# Nanobody design against a Spirochaetia benzene 1,2-dioxygenase

Target, benzene 1,2-dioxygenase from Spirochaetia (possibly a single domain): MAEKLASESEIKEGEVFTCNTRIGRVALTRLNGKICAFENTCTHDGGPLNGGKLEGSEIVCPRHGARFNMETGEATRMPATESIEVYPVQIEDGQVVVDLDA

Starting nanobody, numbered sequentially rather than by an antibody scheme: EVQLVESGGGLVQPGGSLRLSCAASDYIDSIRRIGWYRQAPGKGREFVAAILSNGYTIYADSVKGRFTISRDNSKNTVYLQMNSLRAEDTAVYYCAARLRDGSPSRYWGQGTQVTVSS

Structure prediction before any mutation:
């Protein structure tokens, strides 16, 4: 169920760490000290989000400017209208452990 | 609450086809994402395909070009057309849905067995 995706030290503010997992592309970032895990797929065009700009709690899709809240998954700016998935995160022995089945 | 019922599994020869159905309750308009996962013995569940409420489809690389997900909103049903089946496709196939209400919970069906024998 929960799986180690990264060391905690690899996940930095303002940067996106990418993982290919059995459920698809997942991205990790540090937001105000807290690690967030979210679907690395723009719901507008199906492409990755990891080239996009981080602005506050949001990631901006690099191709058409859709925005998503990285904590809730909510689409906050067109052209995307559907949320991305977000996943529960725990830190275990310095490792980022993510519940991919949640 | 959403209830999901899968059907259409069975035994098929390599190269054959099956169509799986996932019937959802009358709350299909409350679902932002519905799709298929599969689990072979001794392995974790893996993603197969999903369809979003706006009609956009997402496929795992291993099934692209062979499987097609679709839905019929009038019947609250999602279909997975599986063509060119291989032994590696043998698994229990689960339908799963997430609601628009922001809940972290995913709703799962009971599963339907697909067996590709060679």
């Amino acid at each position: 169920m929960a799986e180690k995706l990264a060391s905690e030290s690899e996940i930095k503010e303002g940067e996106v760490f990418t993982c290919n997992t059995r459920i698809g592309r997942v991205a990790l970032t540090r937001l105000n000290g807290k690690i967030c895990a979210f679907e690395n797929t723009c719901t507008h065009d199906g492409g990755p989000l990891n080239g996009g700009k981080l602005e506050g709690s949001e990631i901006v899709c690099p191709r058409h400017g859709a925005r998503f809240n990285m904590e809730t998954g909510e689409a906050t700016r067109m052209p995307a209208t559907e949320s991305i998935e977000v996943y529960p995160v725990q830190i275990e022995d310095g490792q980022v452990v993510v519940d991919l089945d949640a | 609450e959403v209830q999901l019922v899968e059907s259409g599994g069975g035994l098929v020869q390599p190269g054959g086809s099956l169509r799986l159905s996932c019937a959802a309750s009358d709350y299909i308009d409350s679902i932002r994402r519905i799709g298929w996962y599969r689990q072979a013995p001794g392995k974790g569940r893996e993603f197969v395909a999903a369809i979003l409420s706006n009609g956009y489809t997402i496929y795992a690389d291993s099934v692209k070009g062979r499987f097609t997900i679709s839905r019929d909103n009038s019947k609250n049903t999602v279909y997975l057309q599986m063509n060119s089946l291989r032994a590696e496709d043998t698994a229990v196939y689960y339908c799963a849905a997430r609601l628009r209400d922001g809940s972290p919970s995913r709703y799962w069906g009971q599963g339907t067995q697909v067996t590709v024998s060679s």

All structures and effects on binding were computed, not measured.

## CDR1 and CDR2 near the target's Glu82 and Glu85

The first candidate carried S53D in CDR2, where the binder's Ser53 had hydrogen-bonded to the target's Glu82. The substitution was computed to be unfavorable, and the starting design remained the parent. No reliable pose was found, plausibly because aspartate set a negative charge beside that glutamate.

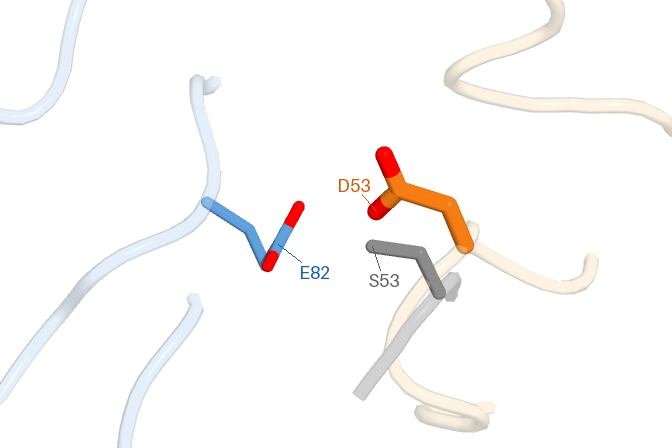
S53D near the target's Glu82, with the old side chain in gray, the new one in orange and target residues in blue. Dashes in these pictures mark polar contacts in a single prediction; the text follows the consensus of the predictions, so the two can differ.

R32Y replaced a CDR1 arginine that lay against the target's Ser83, hydrogen-bonded to its backbone and formed a salt bridge with Glu85. This candidate outperformed the parent by a wide margin in silico and took its place. Tyr32 made no consistent contact, but the pose shifted. The binder's Arg33 and Arg98 gained salt bridges to the target's Glu82 and Glu39, respectively, and the Ser53 backbone bonded to Glu82, while Arg98 lost its bond to the target's Ala102. The benefit probably came from this repositioning.

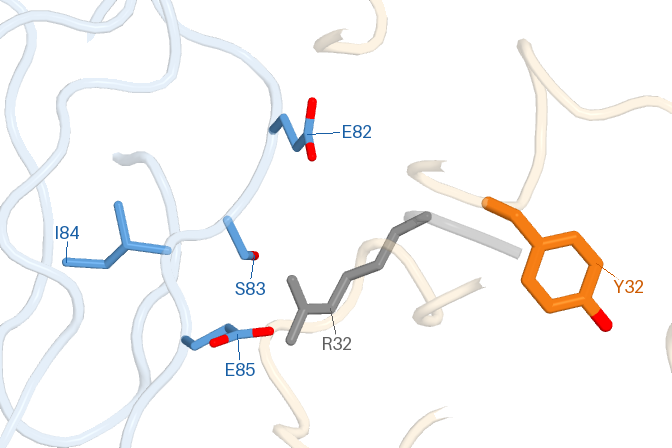
R32Y with the target's Glu82, Ser83, Ile84 and Glu85.

## CDR2 and the target's Thr41–Gly46 loop

Y56F and S103R came together. The binder's Tyr56 had rested on the target's His44 and Asp45, while Ser103 in CDR3 only grazed Glu85. The pair was predicted to improve binding and was carried forward. Phe56 kept the same packing without a hydroxyl, and Arg103 found no stable partner. The binder's Ile58 moved from the target's Thr41 to Gly46, and Arg98 traded its Glu39 salt bridge for a hydrogen bond to Ser83. Extra positive charge might have suited this acidic surface, but neither substitution was tested alone.

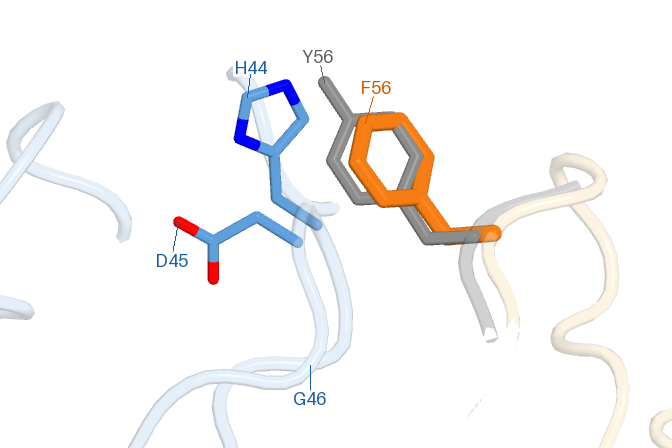
Y56F with the target's His44, Asp45 and Gly46.

L52Y enlarged a CDR2 leucine that sat against the target's Thr43. The candidate underperformed in silico and was dropped. Tyr52 still met Thr43, and the binder's Tyr32, Arg98 and Arg100 gained polar contacts. However, Ser53 lost its hydrogen bonds to the target's Glu82 and Arg33 its salt bridge to Glu39, suggesting that the larger ring disturbed its neighbors.

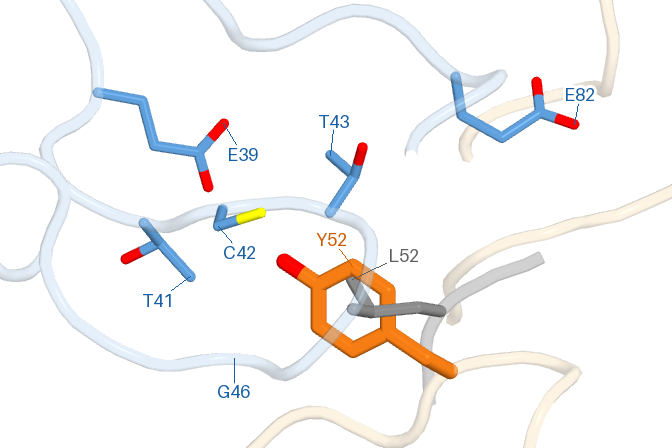
L52Y with the target's Thr43 and nearby residues, including Glu39 and Glu82.

S53H altered the binder serine that now bonded to the target's Glu82 through both backbone and side chain. It was predicted to be harmful, so the parent stayed. His53 only brushed the target's Thr81 and Glu82, and Tyr32 displaced Leu52 from Thr43. The imidazole was probably too bulky to reproduce serine's short-range hydrogen bonds.

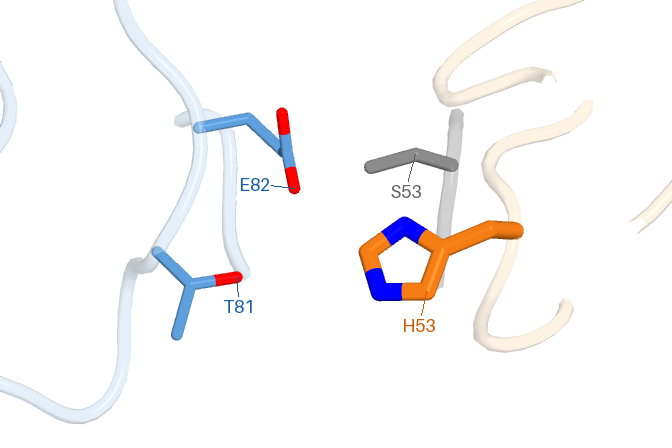
S53H with the target's Thr81 and Glu82.

## Arginines facing the target's glutamates

In CDR3, R106Y replaced an arginine that formed a salt bridge with the target's Glu85. The change was computed to be unfavorable and was not kept. Tyr106 hardly reached Glu85, and in a shifted pose the binder's Ser53 let go of Glu82 while Leu52 slid from Thr43 to Asp45. The charge pair may have helped hold the nanobody's orientation.

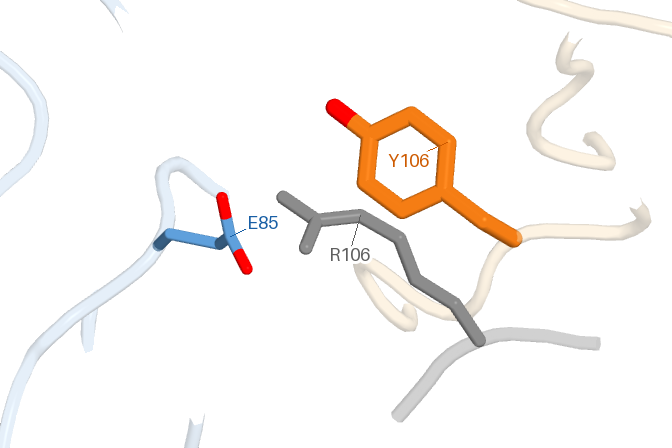
R106Y with the target's Glu85.

The next candidate had R33Y, at a CDR1 arginine that bridged the target's Glu39 and Glu82 and lay against the latter. Binding was predicted to be severely impaired, and the parent was retained. The variant had no dependable pose, presumably because a neutral ring could not pair with the carboxylates.

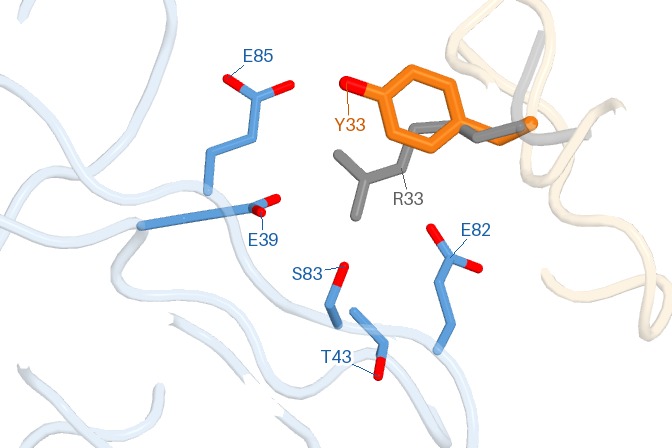
R33Y laid onto the parent's pose, with the target's Glu39, Glu82 and Glu85 among the residues drawn.

R100Q changed a CDR3 arginine that leaned on the target's Glu82 and used its backbone to hydrogen-bond with Ser83. This candidate underperformed in silico and was set aside. Gln100 had no lasting contact, so the long, charged side chain may have been what held this stretch of backbone against the target.

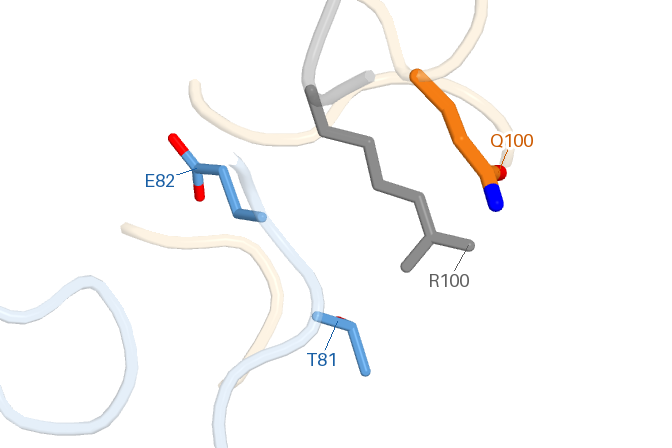
R100Q with the target's Thr81 and Glu82.

## Backbone contacts of CDR2 and CDR3

N54G removed a CDR2 side chain that hydrogen-bonded to the backbone of the target's Thr43 and His44. The substitution was predicted to be helpful, and this candidate became the parent. Gly54 had no regular contact of its own, but the binder's Ser53 now packed against Glu82, Ile58 regained Thr41 and Arg98 regained its Glu39 salt bridge. Glycine's small size and flexibility may have let the loop settle more closely.

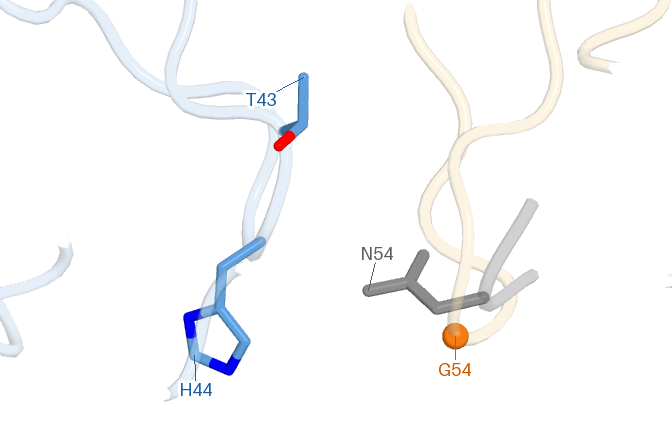
N54G with the target's Thr43 and His44.

G102A was combined with R106Y. The backbone of the binder's Gly102 had bonded to the target's Ser83, and Arg106 had paired with Glu85. Together they were computed to be strongly unfavorable and were discarded. The binder's Ala102 made no persistent contact, Tyr106 offered Glu85 only a hydrogen bond, and the pose shifted, separating Arg33 from Glu82. Alanine may have constrained the loop, but its share was unclear, since R106Y alone had been unfavorable in an earlier parent.

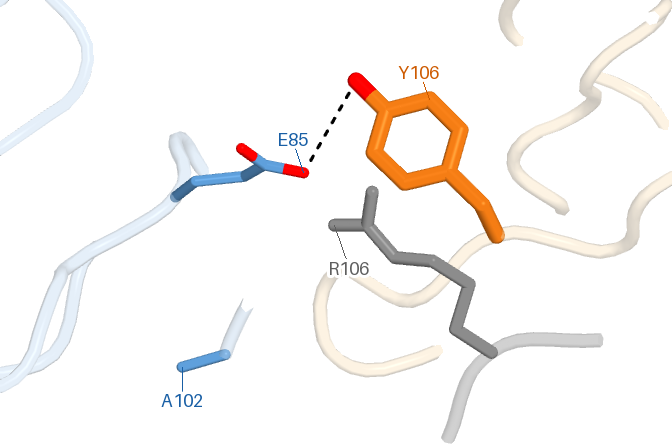
R106Y with the target's Glu85 and Ala102.

## The loops around the target's Glu82

Another candidate paired S53N with R100L. The binder's Ser53 had packed against and hydrogen-bonded to the target's Glu82, while Arg100 now had a salt bridge to Glu82 alongside its packing and its backbone bonds to Ser83. The candidate underperformed badly in silico, leaving the parent in place. Asn53 kept only the backbone bond, and Leu100 kept the packing and the backbone-to-backbone bond but could not form a salt bridge. Both weakened the polar contacts with Glu82, so either could have been responsible.

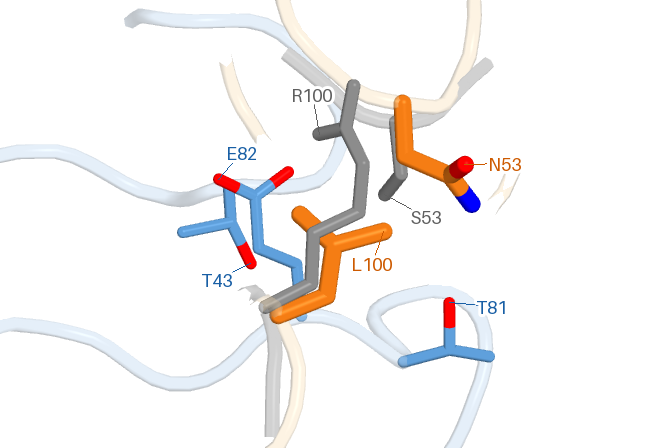
R100L and S53N with the target's Thr43, Thr81 and Glu82.

D29S changed a CDR1 aspartate that had no consistent contact with the target. It was predicted to impair binding and was not adopted. Ser29 made no such contact either, and the only loss was the packing of the binder's Ile58 on the target's Thr41. The contacts offered no clear explanation.

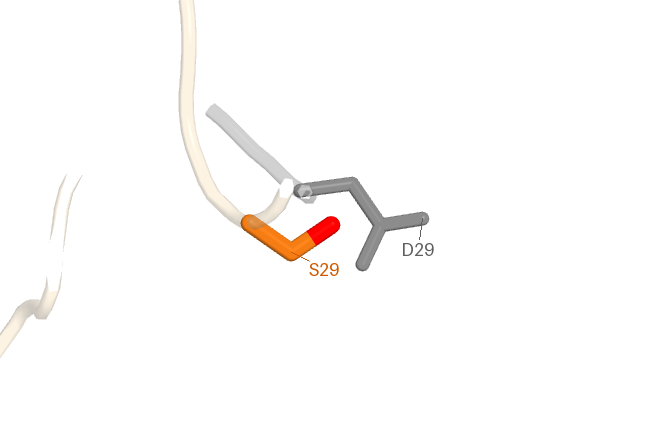
D29S, with no target residue close enough to be drawn.

R100Q was tried again, now in a parent whose Arg100 had the salt bridge to the target's Glu82 as well as the packing and Ser83 bonds. Here it was predicted to be very harmful, and the parent stood. Gln100 scarcely met Glu82, and the binder's Ser53 lost its packing and backbone bond there. The larger penalty may have reflected the arginine's greater role in this parent.

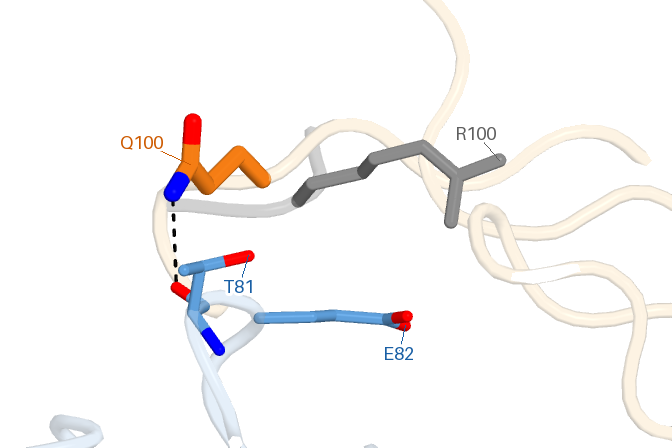
R100Q with the target's Thr81 and Glu82.

R33K kept the positive charge of the binder residue that spanned the target's Glu39 and Glu82. It was computed to be highly unfavorable and was dropped. Lys33 reached only Glu39, Ser53 lost its hydrogen bonds to Glu82, and the binder's Asp101 came close to that like-charged glutamate. Arginine's longer reach and broad guanidinium group apparently mattered as well as its charge.

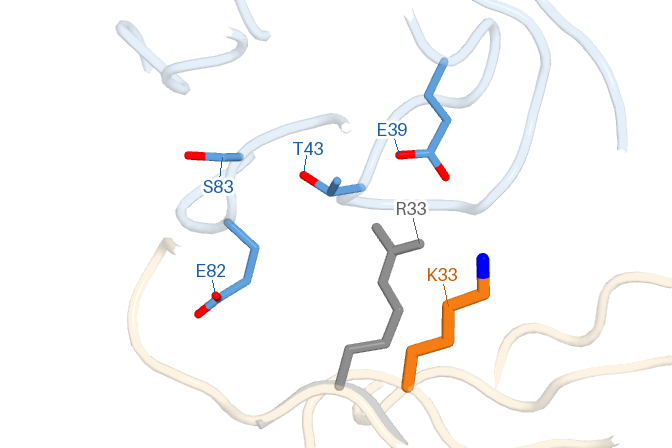
R33K with the target's Glu39, Thr43, Glu82 and Ser83.

R33Q and R100N neutralized binder arginines that both paired with the target's Glu82, with Arg33 also engaging Glu39 and Arg100 also bonding to Ser83. The candidate fell far below the parent in silico and was not carried forward. Gln33 had no stable contact, Asn100 only skimmed Glu82, and the pose shifted. Neutral amides probably could not replace the salt bridges, though the separate effects were unresolved.

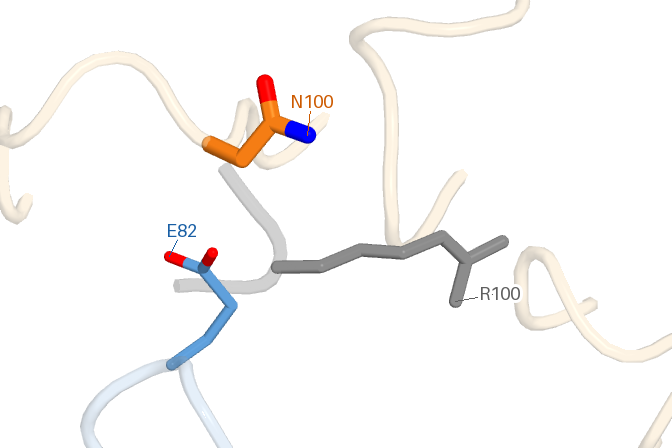
R100N with the target's Glu82, the parent laid onto the new pose.

R98D was combined with R100N. The binder's Arg98 had formed salt bridges with the target's Glu39, Glu82 and Glu85, packed against Glu85 and hydrogen-bonded to Ser83, while Arg100 engaged Glu82 and Ser83. The pair was predicted to impair binding greatly and was rejected. No credible pose emerged. A carboxylate among these glutamates would likely be repelled, although Arg100 was lost at the same time.

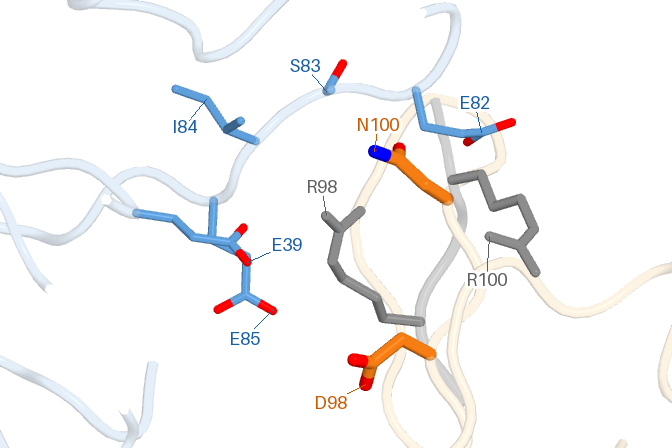
R98D and R100N with the target's Glu39, Glu82, Ser83, Ile84 and Glu85.

## The interface as a whole

The best design carried R32Y, N54G, Y56F and S103R. It far outperformed the starting nanobody in silico, with a confidently predicted interface.

Its sequence was: EVQLVESGGGLVQPGGSLRLSCAASDYIDSIYRIGWYRQAPGKGREFVAAILSGGFTIYADSVKGRFTISRDNSKNTVYLQMNSLRAEDTAVYYCAARLRDGRPSRYWGQGTQVTVSS

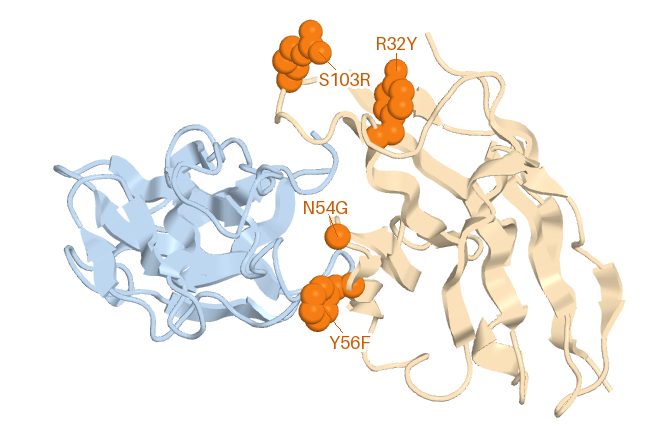
The final complex, with the target in pale blue, the binder in pale orange and side chains that differ from the start as orange spheres.

The predictions favored arginine at binder positions 33, 98, 100 and 106, facing the target's Glu39, Glu82 and Glu85. They also favored a small hydroxyl at position 53 for Glu82 and a CDR3 backbone able to bond to Ser83, as at Arg100 and Gly102. Along the target's Thr41–Gly46 loop, the preferred design packed Leu52, Phe56 and Ile58, with glycine at 54. Its framework residues 45–47 met the target's Arg22 and Ile23 but were never varied.

The changes to avoid, by these predictions, were acidic residues facing the glutamates, larger side chains at binder positions 52 and 53, and replacement of the anchoring arginines, even by lysine at 33. Not every contact was worth keeping: tyrosine at 32 and glycine at 54 gave up direct bonds yet were favored, apparently because the rest of the interface fitted better.